Designing a nanobody against an archaeal exosome protein

The target is an exosome protein from the TACK group of archaea, or possibly one domain of it. The binding site lies mostly across its beta strands, where F28, L61, F115 and H137 sit among charged residues such as E24, R26, R117 and K139. Helical M107 and loop residues including E110 complete the site.

Target sequence: MKSETALTERGAVVSSKPPIGYIEVRVFAHATEDPEKVLTAIRNLLPVEVGEGVVFRKTQLSGHHGNPIVLFEVKLTDKHLLPAVLQKIGAGLTRFDKEQLGCDIKMHLEKRNLFLRFDKQSAFQGKARFSQNDPIHFKVHFKDKSFEEIVVFCSDARLLP

Starting nanobody: QVQLQESGGGLVQAGGSLRLSCAASGNIYSFDIYGWYRQAPGKEREFVAGITNEGSAYYADSVKGRFTISRDNAKNTVYLQMNSLKPEDTAVYYCAVSRFGALPRPSDYTYWGQGTQVTVSS

The predicted pose of the binder on its target:
């Protein structure tokens, strides 16, 4: 289909350019945590085809009393796969979390970036739940979209009720 | 919009102490993460300390054990207590805030203050 007018599914259509430029994921692993479980928690939030290929950057940090803290990071740049990341998250979120994001959406958006924060323990168990306490951080960078267009995109991905 | 204002810099003898403050105003959220950076003349801006929304503090190796970062979320203010100061600590100190995790790189911070001069004489 061509066709710029009537088809559907195909069809069609629509996004001729990838809507998301990249996704960054970051998480701390504290000295009392098993780093492999923390990385598993991240992979559980990702589609399998995305998660199997990721290589994390590891940064050593020092806490207040010299205790080790590790920062794990990955930047996901395969633009064809990035919408599937949001779709998996949206499919797994509870209605309560979707309603909270909808109420607070302006606090999660800045300069075409959507910021989402997930509970590590829930993610390790395969569940997507929002959390502000020592979370897995996601930054989703959108291309060429206004605030309103990003909100529509989030709704289409089932991140909102 | 976030605005950051540092204070507390000055001249101090080696071995002395200073306490920097950074007051944040504007659209500040409880999940925002703060950092302190410094820049000596002719050098790149470097990480000093960061603090997450839940209070976990992180330090560059060159300052750990001597500097302490803390935050008062009710006042949207972050502090840097600097003890056992050395001439090498001489720099302009900048406060920064980020929406995306506490991280050591300057590019991770969205908003910056104007800086406050710290000078440590030998």
């Amino acid at each position: 289909m061509k066709s710029e007018t009537a088809l559907t599914e195909r069809g069609a259509v629509v996004s001729s350019k990838p809507p998301i430029g990249y996704i960054e994921v970051r998480v701390f692993a504290h000295a009392t945590e098993d780093p492999e479980k923390v990385l598993t928690a991240i992979r559980n939030l990702l589609p399998v085809e995305v998660g199997e290929g990721v290589v994390f950057r590891k940064t050593q940090l020092s806490g207040h009393h010299g205790n080790p803290i590790v920062l794990f990071e990955v930047k996901l740049t395969d633009k064809h796969l990035l919408p599937a990341v949001l779709q998996k998250i949206g499919a797994g979120l509870t209605r309560f979390d979707k309603e909270q994001l909808g109420c607070d959406i302006k606090m999660h958006l800045e300069k075409r970036n959507l910021f989402l924060r997930f509970d590590k323990q829930s993610a390790f168990q395969g569940k997507a739940r929002f959390s502000q306490n020592d979370p897995i951080h996601f930054k989703v960078h959108f291309k060429d979209k206004s605030f309103e267009e990003i909100v529509v995109f989030c709704s289409d991905a089932r991140l909102l009720p | 919009q976030v605005q950051l204002q540092e204070s507390g810099g000055g001249l101090v003898q080696a071995g002395g102490s200073l306490r920097l403050s950074c007051a944040a105003s504007g659209n500040i959220y409880s999940f925002d993460i703060y950092g302190w950076y410094r820049q000596a003349p002719g050098k790149e801006r470097e990480f000093v300390a960061g603090i997450t929304n839940e209070g976990s503090a992180y330090y560059a190796d060159s300052v750990k054990g001597r500097f302490t970062i803390s935050r008062d979320n009710a006042k949207n203010t972050v502090y840097l207590q600097m003890n056992s100061l050395k001439p090498e600590d001489t720099a302009v100190y900048y406060c920064a805030v980020s929406r995306f995790g506490a991280l050591p790189r300057p590019s991770d911070y969205t908003y910056w203050g104007q800086g406050t001069q710290v000078t440590v004489s030998s």

Numbering is sequential along each chain, not by an antibody scheme. All structures and binding changes here are computed predictions, not measurements. Each candidate is built from, and compared with, the best so far, called the working design.

1. Where does R99Y, in the binder's CDR3, land relative to the working design? Below it, in predicted binding. Tyrosine still lies against target E110 and F115 and keeps the backbone hydrogen bond to R117, but the salt bridge to E110 becomes a hydrogen bond. This suggests that the positive charge matters, and R99 stays.

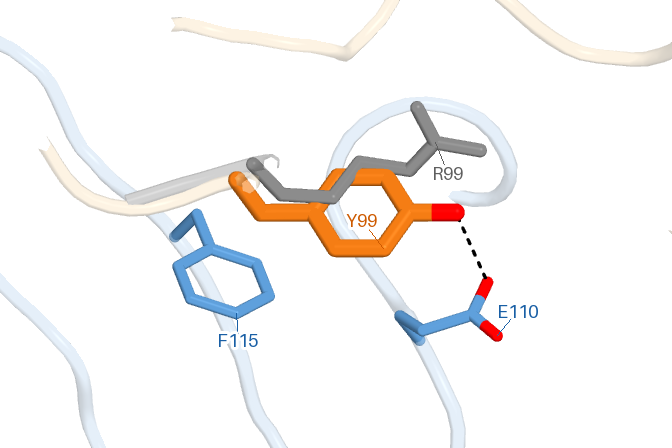
R99Y beside target E110 and F115, with the old side chain gray, the new one orange and target residues blue. In every panel, a dashed line is a polar contact in that particular model; the description keeps to bonds found in a majority of the models.

2. Does predicted binding survive F31D in CDR1 together with G101H in CDR3? No, it weakens sharply. Binder F31 rested against target M107, R117 and Q132, while G101 only grazed H137. The candidate cannot be placed on the target with confidence, so its contacts offer no explanation and neither substitution can be blamed alone. Both are dropped.

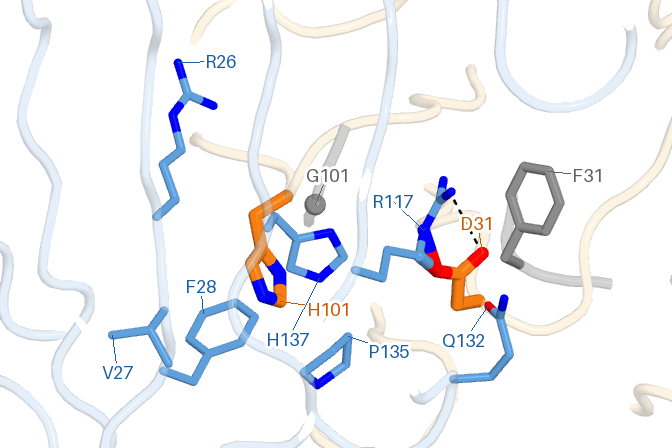
F31D and G101H, with target residues including R26, F28, R117, Q132 and H137.

3. What should P104A, in CDR3, do to target engagement? Probably nothing much. The proline only brushes target T59, L61 and L71, and alanine makes no lasting contact, so there seems little to lose. The working design is unchanged.

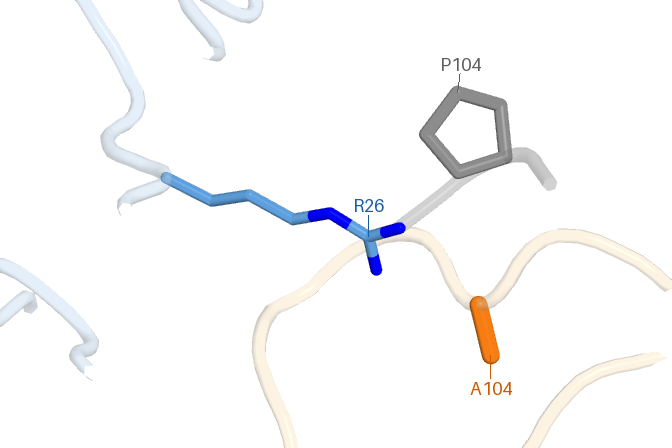
P104A near target R26, with the old binder laid onto the new pose.

4. Might F31Y be expected to bind more poorly? No, binding should be similar. Tyrosine keeps the ring against target M107 and R117, loses Q132 and adds a hydrogen bond to the M107 backbone. Either aromatic residue appears to serve, and F31 is retained.

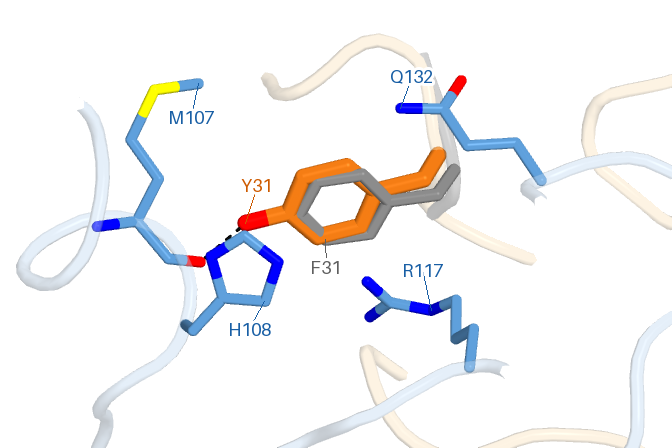
F31Y with target M107, H108, R117 and Q132.

5. Where does G101P stand against the working design? Above it, by prediction. Glycine hardly reached target H137, whereas proline nestles against H137 and F28, and its backbone hydrogen-bonds to R26. Binder Y109 also settles onto target F115 and K139, though binder D108 loses its salt bridge to R26. Proline plausibly fills a gap while stiffening the loop, and it is carried forward.

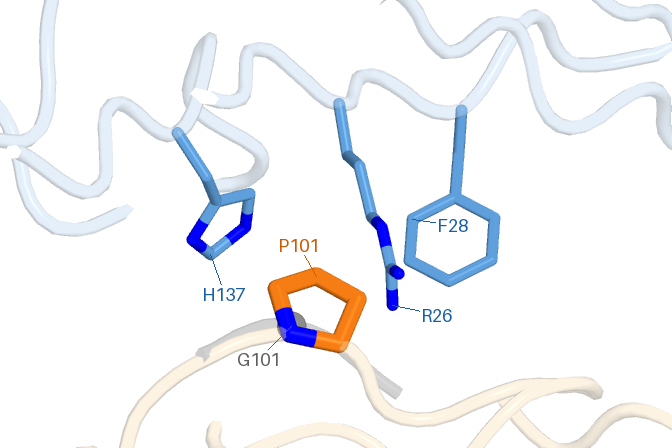
G101P with target R26, F28 and H137.

6. Does modelled binding come through R105F, in CDR3, intact? Yes, it is about the same. Arginine sat near the like charge of target R57, and phenylalanine leans on that residue instead. Binder D108 regains its bridge to target R26, but binder Y109 leaves F115 and K139. The gains and losses may cancel, and R105 stays.

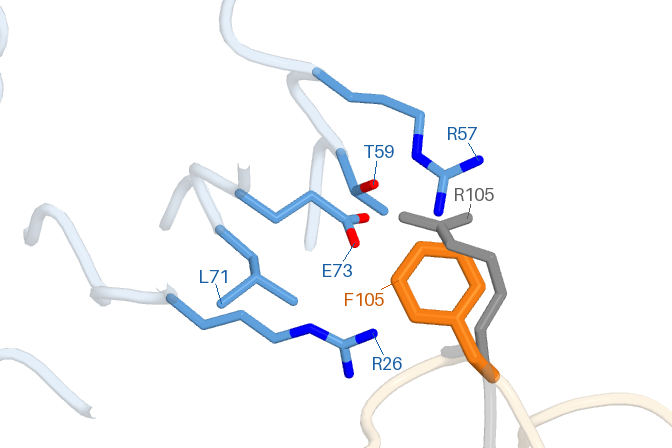
R105F with target R26, R57, T59, L71 and E73.

7. What follows from pairing Y29D in CDR1 with D108S in CDR3? Probably weaker engagement. Tyrosine covered target M107, which aspartate scarcely reaches, and binder F31 loses its packing on target R117. Binder D108 had no stable contact, and serine only skims target K139. A short, charged side chain is a poor partner for methionine, but either substitution could be responsible. Neither is kept.

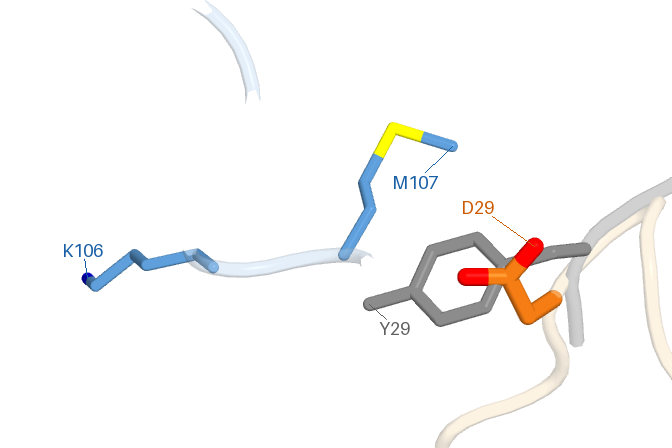
Y29D with target K106 and M107.

8. Would Y29L with S107D, in CDR3, be expected to bind less well? No, it should bind about equally. Leucine preserves the contact with target M107, suggesting that a nonpolar side chain is enough there. Binder S107 had no regular partner, while aspartate forms a salt bridge with target R26 but also approaches the like charge of E24. The pair is not adopted.

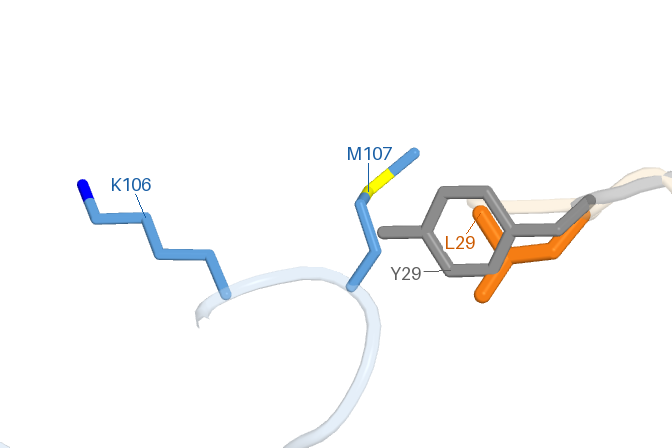
Y29L with target K106 and M107.

9. Where does F31I combined with F100T, in CDR3, fall? Below the working design in predicted binding. Isoleucine holds none of the contacts of binder F31. Binder F100 spanned target E24, R26, F115, H137, F138 and K139, and the smaller threonine reaches only R26 and H137. Lost aromatic surface is the likely cause, though the cost cannot be divided between the positions. Both phenylalanines stay.

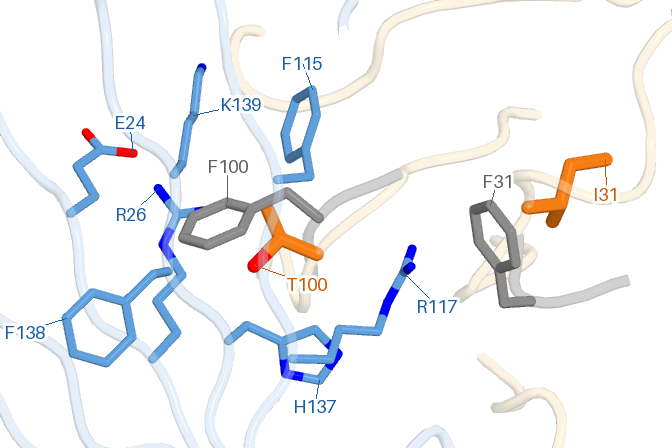
F100T and F31I, with target residues including R26, F115, R117, H137 and K139.

10. Does predicted binding withstand Y58F, in CDR2? Yes, it is essentially intact. The ring still sits on target F28 and L61 and now also meets I69. The hydroxyl seems dispensable on this nonpolar patch, but with no clear gain Y58 remains.

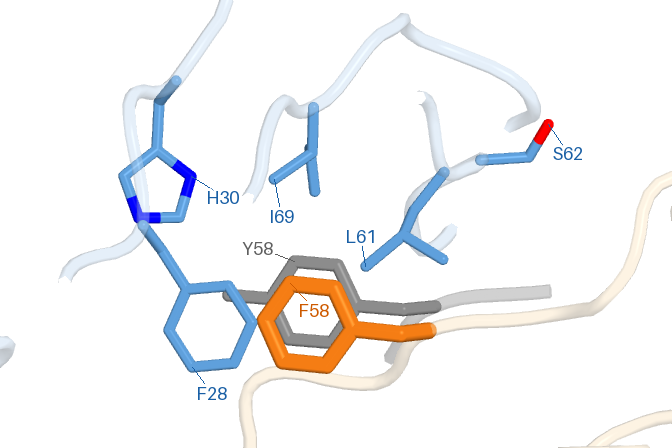
Y58F with target F28, H30, L61, S62 and I69.

11. What does P101T mean for target engagement? It is probably weaker. Threonine keeps the contact with target H137 but loses F28 and the backbone hydrogen bond to R26, and binder Y109 slips off F115 and K139. This supports a role for proline's ring and backbone shape, and P101 stays.

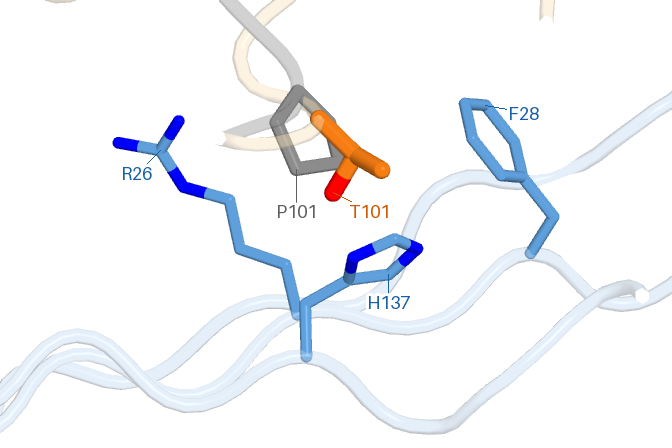
P101T with target R26, F28 and H137.

12. Might A57V, in CDR2, bind more poorly? No, similar binding is expected. Alanine lightly touches target S62, G63, H64 and I69, and valine makes firmer contact with H64. The extra bulk at this edge apparently adds little, so A57 is retained.

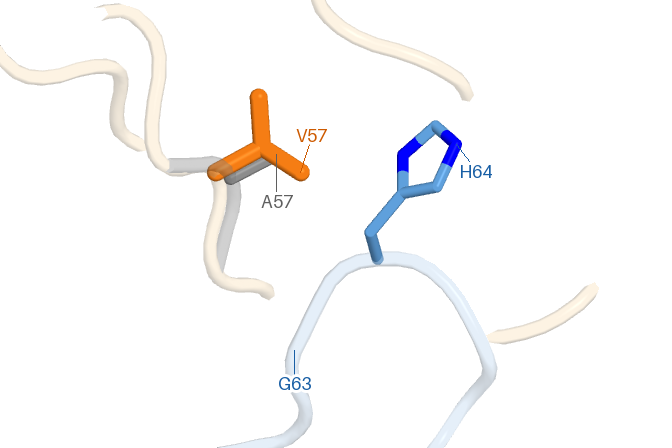
A57V with target G63 and H64.

13. How does N53D in CDR2, together with Y109D in CDR3, compare with the working design? It is predicted to bind better. Binder residue 53 trades a hydrogen bond to the target's Q132 backbone for a salt bridge with R117. Residue 109 keeps target F115 but gives up K139, which now forms a salt bridge with binder D108 and a hydrogen bond with binder S107. D108 also bonds to target Y22. Better pairing with the target's basic residues may explain the gain, though neither substitution is tested alone. Both are carried forward.

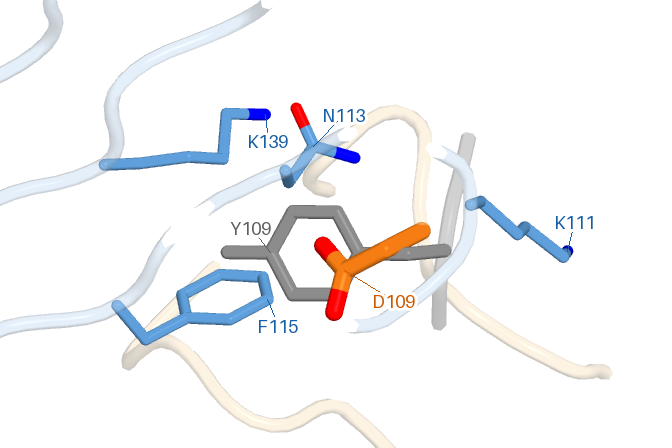
Y109D with target K111, N113, F115 and K139.

14. Does modelled binding survive P104D? Yes, and it improves. Proline now rests on target T59, and aspartate has no steady contact, so its own interactions do not explain the result. Nearby, binder L103 gains target T59 and L61, and binder D108 adds a hydrogen bond to target N113. The loop may seat better, although alanine's neutral result in an earlier design suggests that removing proline is not the whole story. D104 is kept.

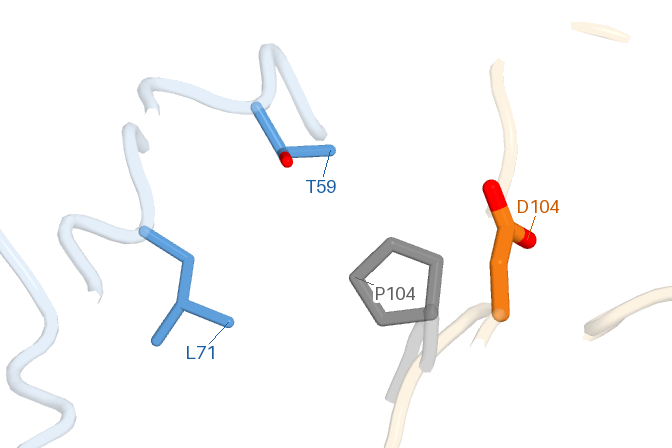
P104D with target T59 and L71.

15. What is the likely effect of P101R on target engagement? Probably a weakening. Arginine forms a salt bridge with target E24 but sits near the like charge of K139, and proline's contacts with R26, F28 and H137 vanish. The binder shifts, and its D53 loses the bridge to target R117. The new charge pair evidently cannot make up for the lost fit, so P101 stays.

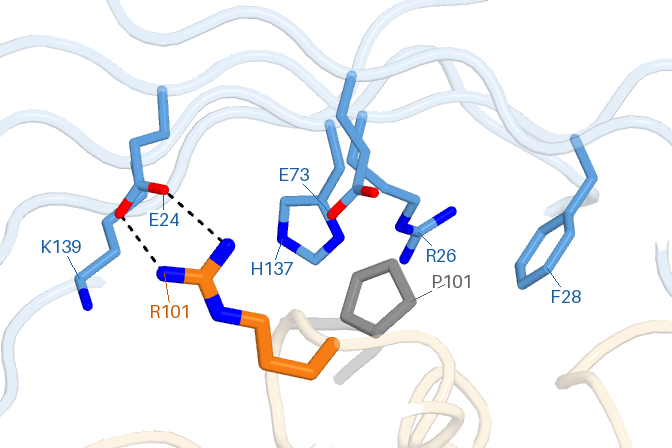
P101R with target E24, R26, F28, E73, H137 and K139.

The best design comes from candidate 14 and carries N53D, G101P, P104D and Y109D. It is predicted to bind far better than the start, with a confidently modelled interface.

Final sequence: QVQLQESGGGLVQAGGSLRLSCAASGNIYSFDIYGWYRQAPGKEREFVAGITDEGSAYYADSVKGRFTISRDNAKNTVYLQMNSLKPEDTAVYYCAVSRFPALDRPSDDTYWGQGTQVTVSS

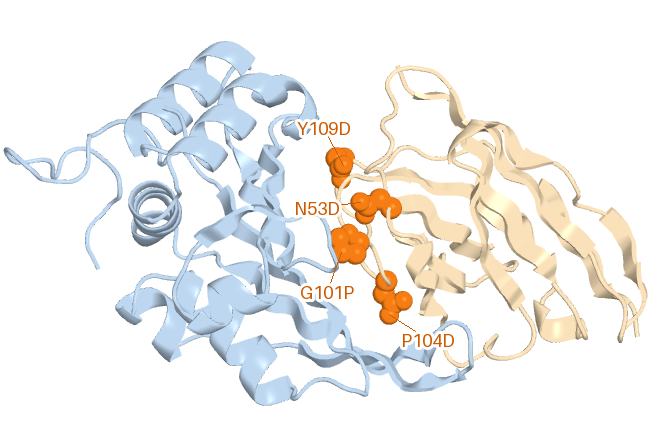
The final complex, with the target pale blue, the binder pale orange and the side chains that differ from the start as orange spheres.

For this target, the predictions favor a CDR3 with arginine at 99 to pair with target E110, a broad aromatic at 100 against the strands, and proline at 101 beside target F28 and H137. Binder L103 and an aromatic at 58 cover the nonpolar patch around target L61. Near target M107, they favor an aromatic at binder position 31 and tyrosine or leucine at 29. Acidic binder residues suit the target's basic ones, with D53 facing R117 and D108 facing K139. Aspartate is also favored at 104 and, alongside D53, at 109, perhaps through effects on neighboring residues.

The predictions argue against removing the charge at binder position 99 or exchanging the proline at 101, even for a new salt bridge. Shrinking 31 or 100, or putting aspartate at 29, also looks risky, although those substitutions appear only in pairs.